The site on this target, a DUF559 domain-containing protein from Betaproteobacteria, poses a mixed chemical problem. A strand offers aromatic and aliphatic side chains, while the helices and loops around it carry acids, bases and amides. A binder has to cover the greasy part without stranding the charges. The binder here is a nanobody, which reaches the target mainly through three loops, CDR1 to CDR3. No binding has been measured: the structures and the binding outcomes below are all computed predictions.

Residues are numbered sequentially along each chain as shown, not by an antibody scheme.

Target sequence: MQRISPQSRNFSRQLRSKMTDAESHLWRRLRGRQIDGLKFRRQHPVGKFILDFACIEVKLAIEVHGGQHGELLTSDRTRTEWLEQQGWKILRFWNNEVLQNTGDVVEQIHRTITVSLNLNTPSP

Starting nanobody, the first reference: QVQLQESGGGLVQAGGSLRLSCAASGTISLLDRMGWYRQAPGKEREFVATILGISITNYADSVKGRFTISRDNAKNTVYLQMNSLKPEDTAVYYCAVIRLSYYNPGDDYEYWGQGTQVTVSS

In silico complex, binder last:
């Protein structure tokens, strides 16, 4: 979603100023260089967008989406294409995936780093 | 390019079980989500279950504890085990693949099967 109505804009500002439960669960596993010694940052700006989590060293963005997962992510295409043009890879999780499967989400992040970003860590 | 074919639907008594399968042709990675959605007559399509990787699962509240999604990467196939079926589970069940991270020219973000009918009689 590239543009948000005035009412939705206030809701989005509220979300950006306060982490959701899913974001908090994931942050506890990303902070402190716990993933391959890489530093993740929260709420990192790139152009007009704010990334939920970002690792600048490997240009990996991680985003956690709210709502039920009957919603397809096609509305994010323009945002994704722009960020990829800037060299970012974006990995997206839904809130329920993070809350119910935090350890496996972390493992998927690790695999993305080792497989897609060509770090010299053996694939499991 | 991915093509999806569902199977395993049919007519079953309430309390019964069915196992749906969805075979994918083309290249599917563990970074792609595979899942099941359903649509009852006169209703909007709704989420049922997804799997990312080998174990990151997500279920609609209405099916938790009764339905189990699993994935066989060697066969490019996703399954939905449906137990304790209820008449409200009656719907066409659609298989889907959702791509988020790999944008090649000509790729779509999502692929859908043609659907398989599940009918649960009381």
């Amino acid at each position: 979603m590239q543009r948000i109505s005035p009412q939705s804009r206030n809701f989005s500002r509220q979300l950006r100023s306060k982490m959701t439960d899913a974001e908090s669960h994931l942050w506890r596993r990303l902070r402190g260089r716990q993933i391959d010694g890489l530093k993740f940052r929260r709420q990192h700006p790139v152009g007009k967008f704010i990334l939920d989590f970002a690792c600048i060293e490997v240009k990996l963005a991680i985003e956690v989406h709210g709502g039920q997962h009957g919603e397809l992510l096609t509305s994010d295409r323009t945002r994704t294409e722009w960020l990829e043009q800037q060299g970012w890879k974006i990995l997206r999780f839904w809130n329920n995936e993070v809350l119910q499967n935090t350890g496996d989400v972390v493992e998927q992040i690790h695999r993305t780093i080792t497989v897609s970003l060509n770090l010299n860590t053996p694939s499991p | 390019q991915v093509q999806l074919q569902e199977s395993g639907g049919g007519l079953v008594q309430a309390g019964g079980s069915l196992r749906l399968s969805c075979a994918a042709s083309g290249t599917i990675s563990l970074l792609d989500r595979m899942g099941w959605y359903r649509q009852a007559p006169g209703k909007e399509r709704e989420f049922v279950a997804t799997i990312l990787g080998i174990s990151i699962t997500n279920y609609a509240d209405s099916v938790k504890g009764r339905f189990t999604i699993s994935r066989d990467n060697a066969k490019n196939t996703v399954y939905l085990q449906m137990n304790s079926l209820k008449p409200e589970d009656t719907a066409v069940y659609y298989c889907a693949v959702i791509r988020l991270s790999y944008y090649n020219p000509g790729d779509d973000y999502e692929y859908w099967g043609q659907g398989t009918q599940v009918t649960v009689s009381s």

### Arg33→Tyr

Arg33, in CDR1 of the binder, hydrogen-bonds to the backbone of target Arg92, packs against Trp94 and forms a salt bridge with Glu97. The swap trades its positive charge for a neutral aromatic ring.

Note on Arg33→Tyr: predicted binding goes down, by a large margin. The reference stays. The model settles on no reliable pose, so there are no new contacts to compare. Tyrosine cannot replace the charge pairing with Glu97, which is a likely part of the loss.

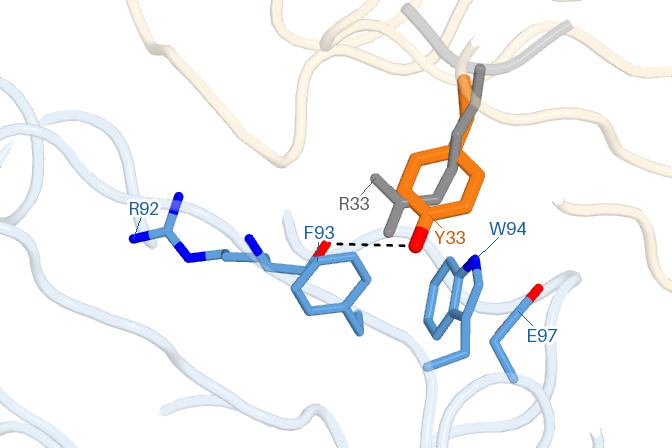
Arg33→Tyr, with the old side chain in gray, the new one in orange and target residues Arg92, Phe93, Trp94 and Glu97 in blue. Dashes in these pictures mark polar contacts in a single prediction; a bond that most other predictions lack is treated as absent in the text.

### Tyr109→Leu

Tyr109, in CDR3, lays its ring against target Arg77. Leucine keeps the side chain greasy but removes the ring and its hydroxyl.

This mutant is predicted to be roughly neutral for binding, relative to the reference, which is kept. Leu109 has only marginal contact with Arg77, while the binder's Asp108 now forms a salt bridge with that same arginine. The new charge pair may offset the lost packing.

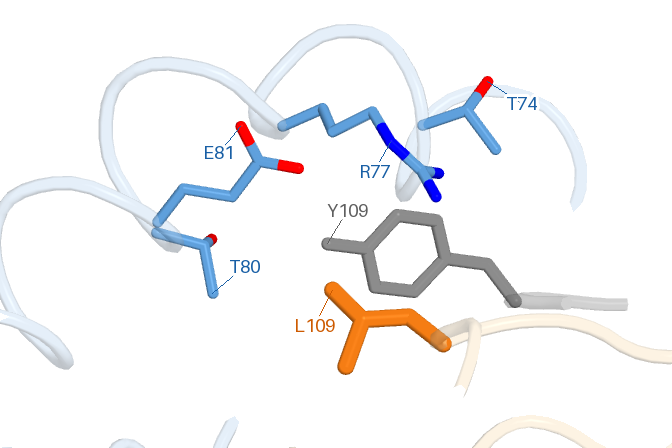
Tyr109→Leu beside target residues Thr74, Arg77, Thr80 and Glu81.

### Ile56→His

Ile56, in CDR2, packs against target Glu97, Asp104 and Val105. Histidine brings a polar ring in place of a branched aliphatic chain.

Predicted affinity after Ile56→His stands far below that of the reference, which remains in place. Again the model gives no dependable pose, so the contacts cannot say why. One plausible reason is that the polar ring is a poor substitute for isoleucine's greasy surface.

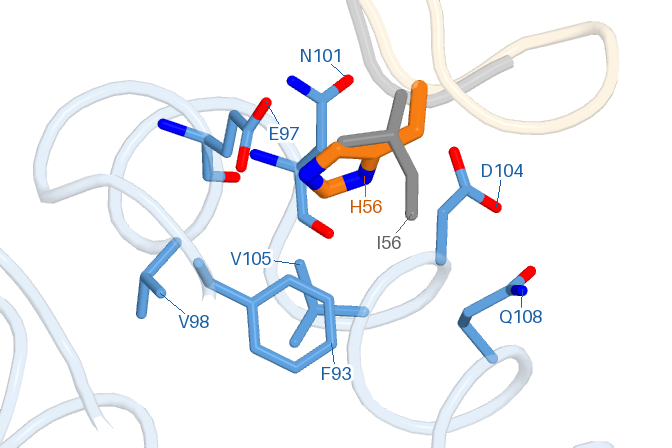
Ile56→His, with the variant laid onto the earlier design's pose, near target residues Phe93, Glu97, Asp104, Val105 and Gln108.

### Thr57→Gln

Thr57, also in CDR2, only grazes target Asn101. Glutamine is longer and still polar.

Note on Thr57→Gln: predicted binding stays about where it was, and the reference is unchanged. Gln57 finds no lasting contact of its own. Elsewhere, Tyr37 gains a hydrogen bond to the backbone of Gly70, Leu100 pairs backbone to backbone with Arg92, and Tyr102 packs on Thr80. These gains bring no predicted benefit, and the contacts do not explain why.

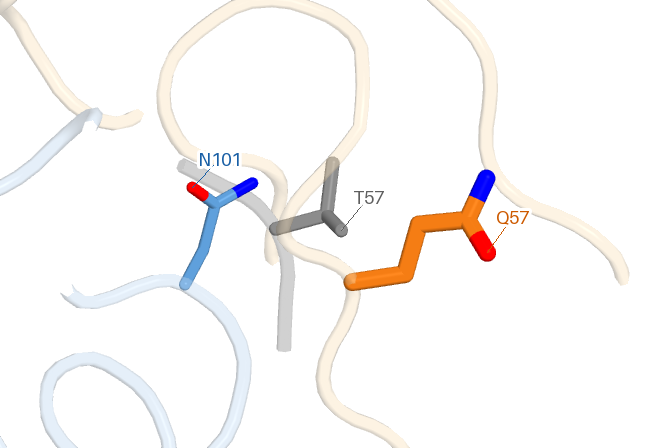
Thr57→Gln beside target residue Asn101.

### Asn58→Ser

Asn58, near the end of CDR2, hydrogen-bonds to target Asn96 and packs against Glu97. Serine is smaller but keeps a polar group.

This mutant is likely to be strongly beneficial for binding the target, relative to the reference, and it becomes the new reference. Ser58 is modelled with hydrogen bonds to both Asn96 and Glu97. Leu30 and Leu31 of CDR1 now pack on Arg111, and Asp108 pairs with Arg77. A compact polar side chain probably suits this spot, though the gains elsewhere may matter as much.

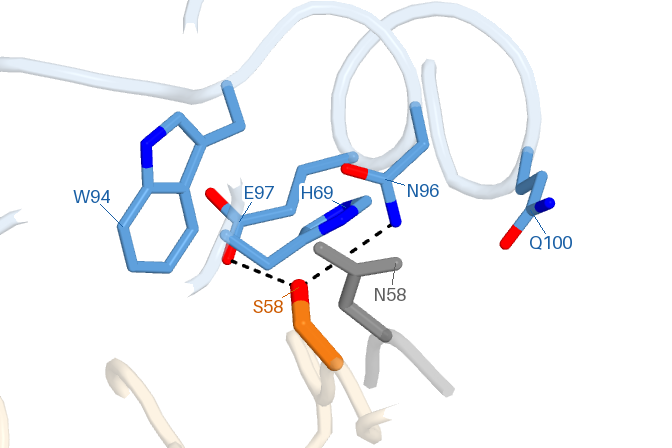
Asn58→Ser near target residues His69, Trp94, Asn96, Glu97 and Gln100.

### Gly53→Tyr

Gly53, in CDR2, has only slight contact with target Gln108 and Arg111. Tyrosine puts a large aromatic side chain where there was none.

Predicted affinity after Gly53→Tyr stands far below that of the reference, which is retained. Tyr53 does pack on Gln108, but the whole pose shifts. Ile56 reaches Asn101, and Leu100 and Tyr103 gain backbone hydrogen bonds to Arg92 and Glu84, while Leu30 and Leu31 lose their hold on Arg111. The added bulk probably displaces the neighboring CDR1 contacts.

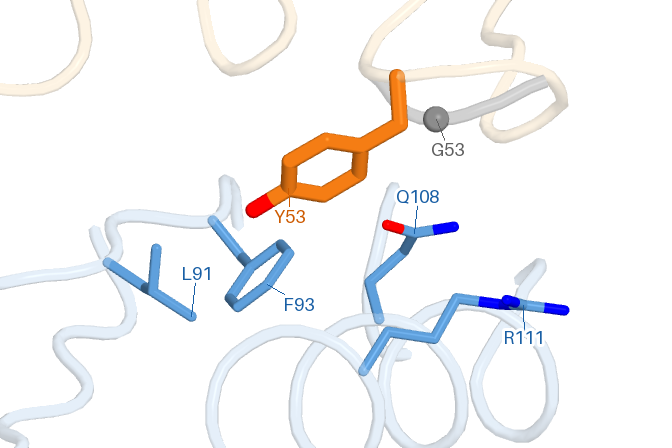
Gly53→Tyr near target residues Leu91, Phe93, Gln108 and Arg111.

### Leu30→His

Leu30, in CDR1, makes a backbone hydrogen bond to target Gln108 and packs its side chain on Arg111. Histidine is polar and can carry positive charge.

Note on Leu30→His: predicted binding goes down, and the reference stands. His30 keeps only a faint touch on Gln108. Leu31 also leaves Arg111, Leu52 leaves Gln108, and Ser58 loses its hydrogen bond to Glu97. A polar, sometimes positive ring is likely a weaker partner for Arg111 than a greasy chain.

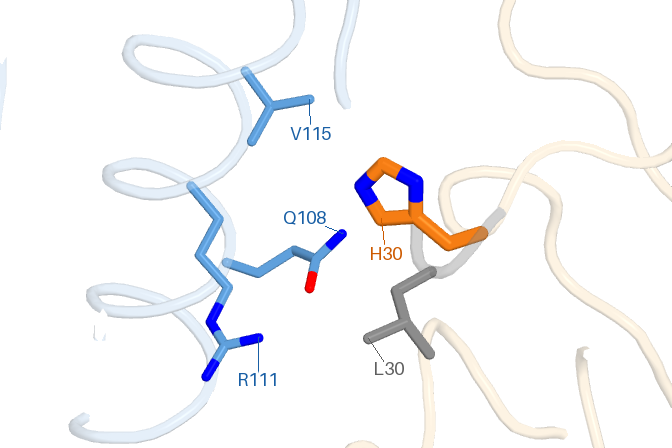
Leu30→His near target residues Gln108, Arg111 and Val115.

### Tyr103→Asp

Tyr103, in CDR3, has no lasting target contact in the reference model. Aspartate introduces a negative charge close to target Lys89.

This mutant is likely to be detrimental to binding the target, relative to the reference, which carries on. Asp103 does form a salt bridge with Lys89, and Leu100 gains contacts with Arg92 and Phe93. Yet the pose shifts, and the contacts of Leu30 with Arg111, Leu52 with Gln108 and Ser58 with Glu97 disappear. The new charge pair apparently does not repay those losses.

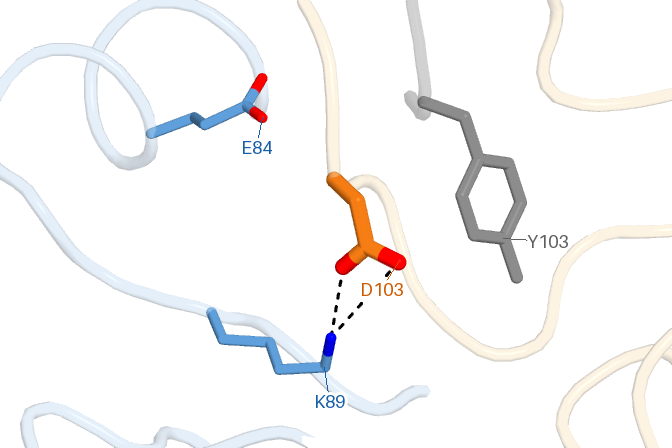
Tyr103→Asp, with the old binder laid onto the new pose, near target residues Glu84 and Lys89.

### Asp108→Trp

Asp108, in CDR3, forms a salt bridge with target Arg77. Tryptophan replaces that small acid with a large neutral ring system.

Predicted affinity after Asp108→Trp stands far below that of the reference, which is kept. Trp108 packs on Arg77, but the pose moves, and Leu31, Leu52 and Ser58 lose contacts with Arg111, Gln108 and Glu97. Packing on the arginine probably does not make up for the missing opposite charge.

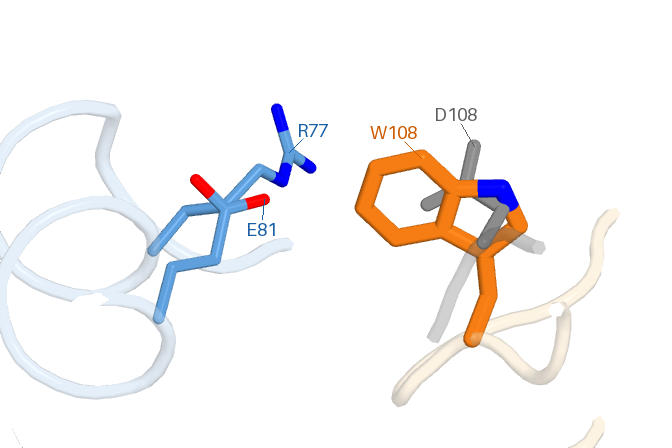
Asp108→Trp near target residues Arg77 and Glu81.

### Ile56→Ser

Ile56 now packs against target Gln108 as well as Glu97, Asp104 and Val105. Serine is small and polar, leaving little to pack with.

Note on Ile56→Ser: predicted binding goes down steeply, and the reference is unchanged. No trustworthy pose emerges. As with histidine here, the likely cost is the loss of greasy surface.

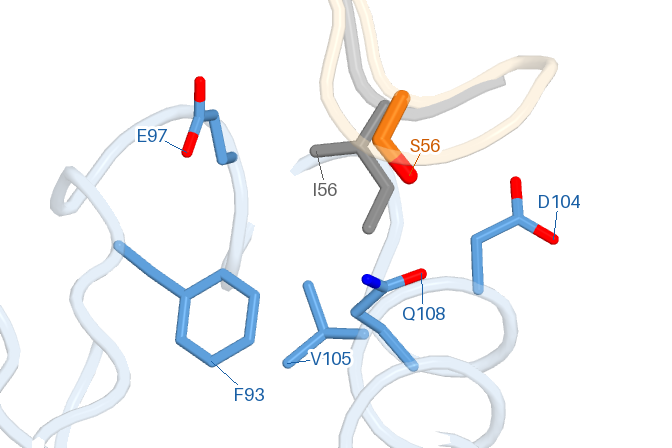
Ile56→Ser, with the variant laid onto the earlier design's pose, near target residues Phe93, Glu97, Asp104, Val105 and Gln108.

### Tyr109→Asp

In the current reference, Tyr109 packs across target Thr74, Thr80, Glu81 and Glu84. Aspartate exchanges the ring for a short, negatively charged side chain.

This mutant is likely to be strongly detrimental to binding the target, relative to the reference, which stays. Asp109 pairs with Arg77, and Leu100 packs on Arg92, but Leu30, Leu31 and Leu52 lose contacts on the far helix. Setting a negative charge near Glu81 and Glu84 is probably unfavorable.

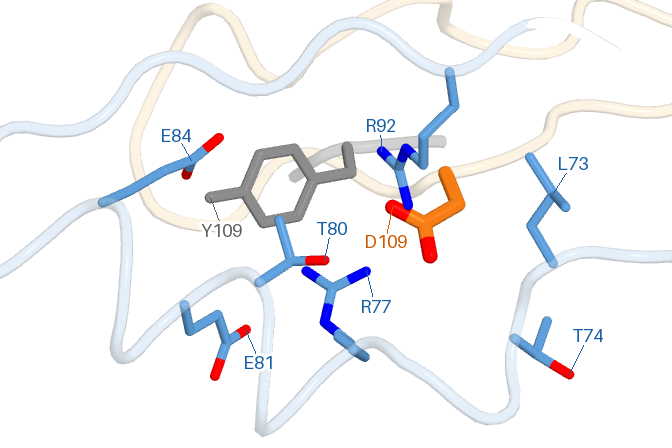
Tyr109→Asp near target residues Arg77, Thr80, Glu81 and Glu84.

### Leu31→His

Leu31, in CDR1, packs against target Arg111, Thr112 and Ser116. Histidine makes this contact more polar.

Predicted affinity after Leu31→His stands far below that of the reference, which is retained. His31 keeps Thr112 alone. Ile56 gains Asn101 but drops Gln108, Leu30 leaves Arg111, and Leu52 leaves Gln108. Less greasy surface over the arginine is a likely cause.

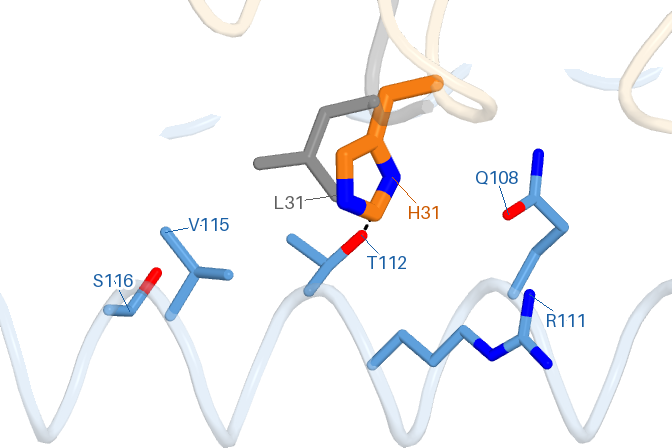
Leu31→His near target residues Gln108, Arg111, Thr112, Val115 and Ser116.

### Leu31→Tyr

The same leucine, with the same three contacts, now becomes tyrosine, which is larger and aromatic with a polar tip.

Note on Leu31→Tyr: predicted binding goes down, though less severely than with histidine, and the reference holds. Tyr31 packs on Gln108 and Thr112 but not Arg111. Ile98 gains Trp94, and Leu100 pairs with the backbone of Arg92, while Leu30 and Leu52 lose their helix contacts. Size alone does not seem to replace leucine's fit.

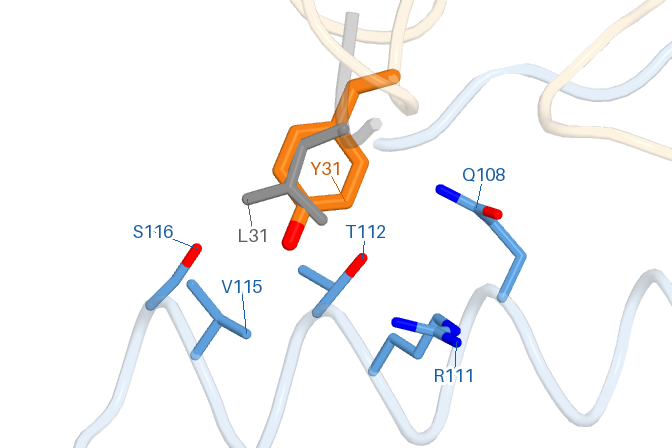
Leu31→Tyr near target residues Gln108, Arg111, Thr112, Val115 and Ser116.

### Leu30→Gln

Leu30 again starts with its backbone hydrogen bond to target Gln108 and its packing on Arg111. Glutamine is similar in length but polar and uncharged.

This mutant is likely to be detrimental to binding the target, relative to the reference, which remains. Gln30 only skims Gln108, and Leu31 also loses Arg111. With histidine and glutamine both falling short, a greasy side chain seems to matter here.

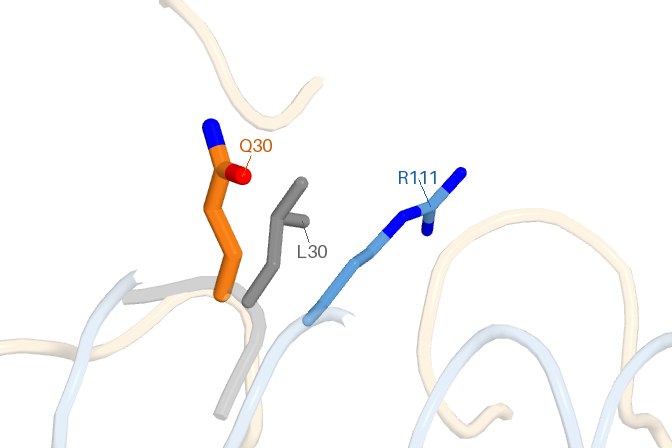
Leu30→Gln beside target residue Arg111.

### Ile28→Val

Ile28, in CDR1, has no lasting contact with the target. Valine is the same kind of side chain, one carbon shorter.

Predicted affinity after Ile28→Val stands above that of the reference, and this mutant becomes the new reference. Val28 does not touch the target either, so the contacts leave the gain unexplained. An indirect effect on the loop is possible but not shown.

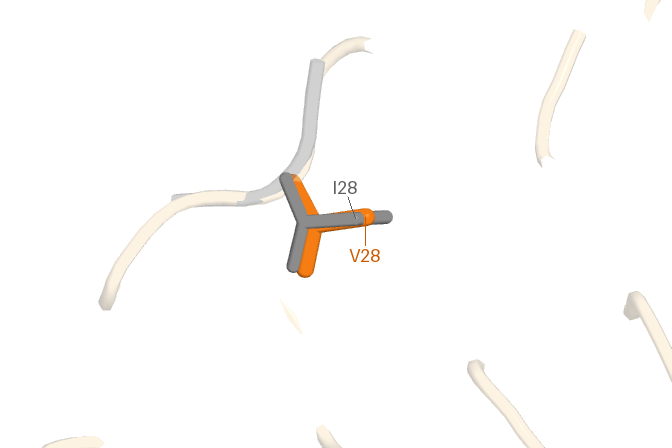
Ile28→Val, with no target residue close enough to be drawn.

### Leu52→Arg

Leu52, in CDR2, packs against target Phe93 and Gln108. Arginine is longer and positively charged.

Note on Leu52→Arg: predicted binding goes down by a large margin, and the reference stays. The model offers no pose worth reading. Placing a charge against Phe93 is a probable problem.

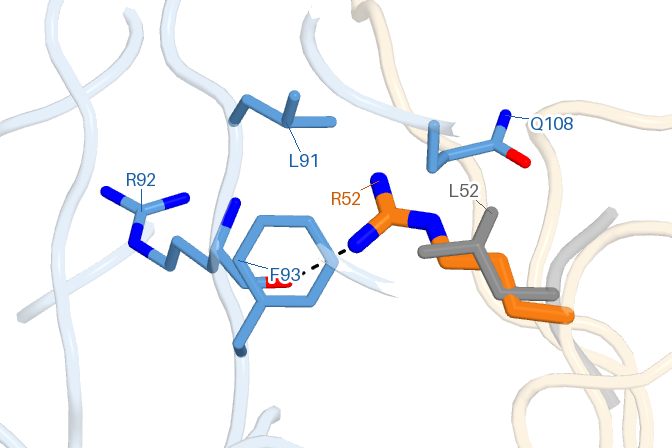
Leu52→Arg near target residues Leu91, Arg92, Phe93 and Gln108.

### Tyr103→Leu

Tyr103 now makes a backbone hydrogen bond to target Glu84. Leucine removes the ring and the hydroxyl.

This mutant is likely to be strongly detrimental to binding the target, relative to the reference, which is kept. Leu103 merely brushes Lys89, and the backbone bond is gone. Tyr37 and Ile98 lose contacts with Leu72, and Tyr109 leaves Glu84. Losing the tyrosine seems to disturb this side of the interface, though the contacts do not show how.

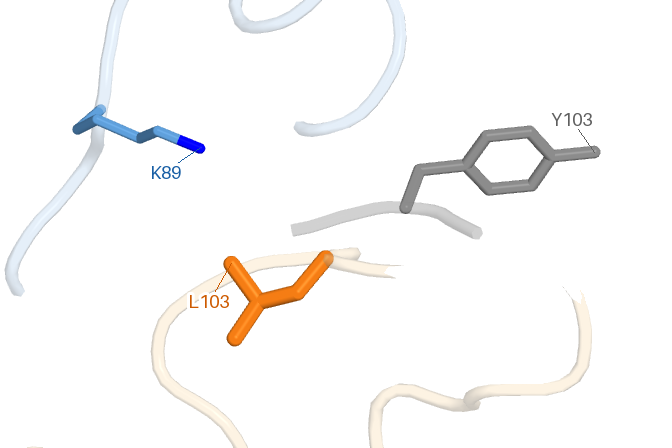
Tyr103→Leu, with the old binder laid onto the new pose, beside target residue Lys89.

### What this target wants

The overall best is the starting nanobody carrying Asn58→Ser plus Ile28→Val, predicted to bind far better than the start, with a moderately confident modelled interface.

Final sequence: QVQLQESGGGLVQAGGSLRLSCAASGTVSLLDRMGWYRQAPGKEREFVATILGISITSYADSVKGRFTISRDNAKNTVYLQMNSLKPEDTAVYYCAVIRLSYYNPGDDYEYWGQGTQVTVSS

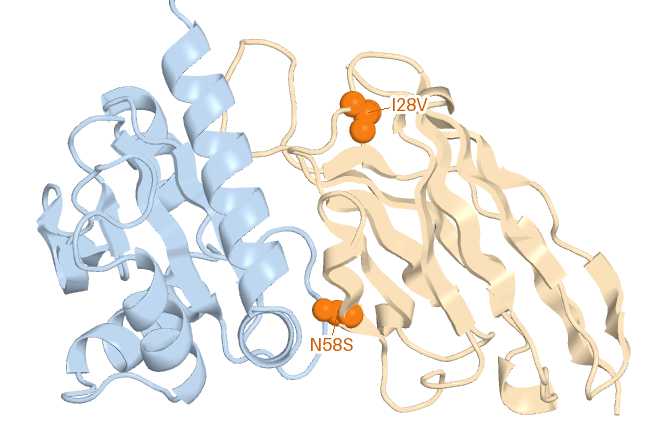
The whole final complex, with the target in pale blue, the binder in pale orange and the side chains that differ from the start as orange spheres.

The predictions favor a greasy center with polar contacts around it. Ile56 and Leu52 cover Phe93, Val105 and the neighboring helix, and the polar or charged replacements tried there all fare far worse. Leu30 and Leu31 are best left as leucines over Arg111; histidine, glutamine and tyrosine each lose ground in the positions where they were tried. Position 53 favors glycine over a bulky tyrosine.

Charge needs matching. Arg33 faces Glu97, and Asp108 faces Arg77; the single aromatic swap tried at each is predicted to cost a lot. At position 58, a small polar serine between Asn96 and Glu97 is favored over asparagine. At 109, leucine was tolerated in the starting design, but aspartate, near Glu81 and Glu84, was not in a later one. At 103, tyrosine is preferred over aspartate or leucine, for reasons that remain unclear.

The thing to avoid is buying one new contact at the expense of the rest: several swaps gained a salt bridge or new packing and were still predicted to bind worse.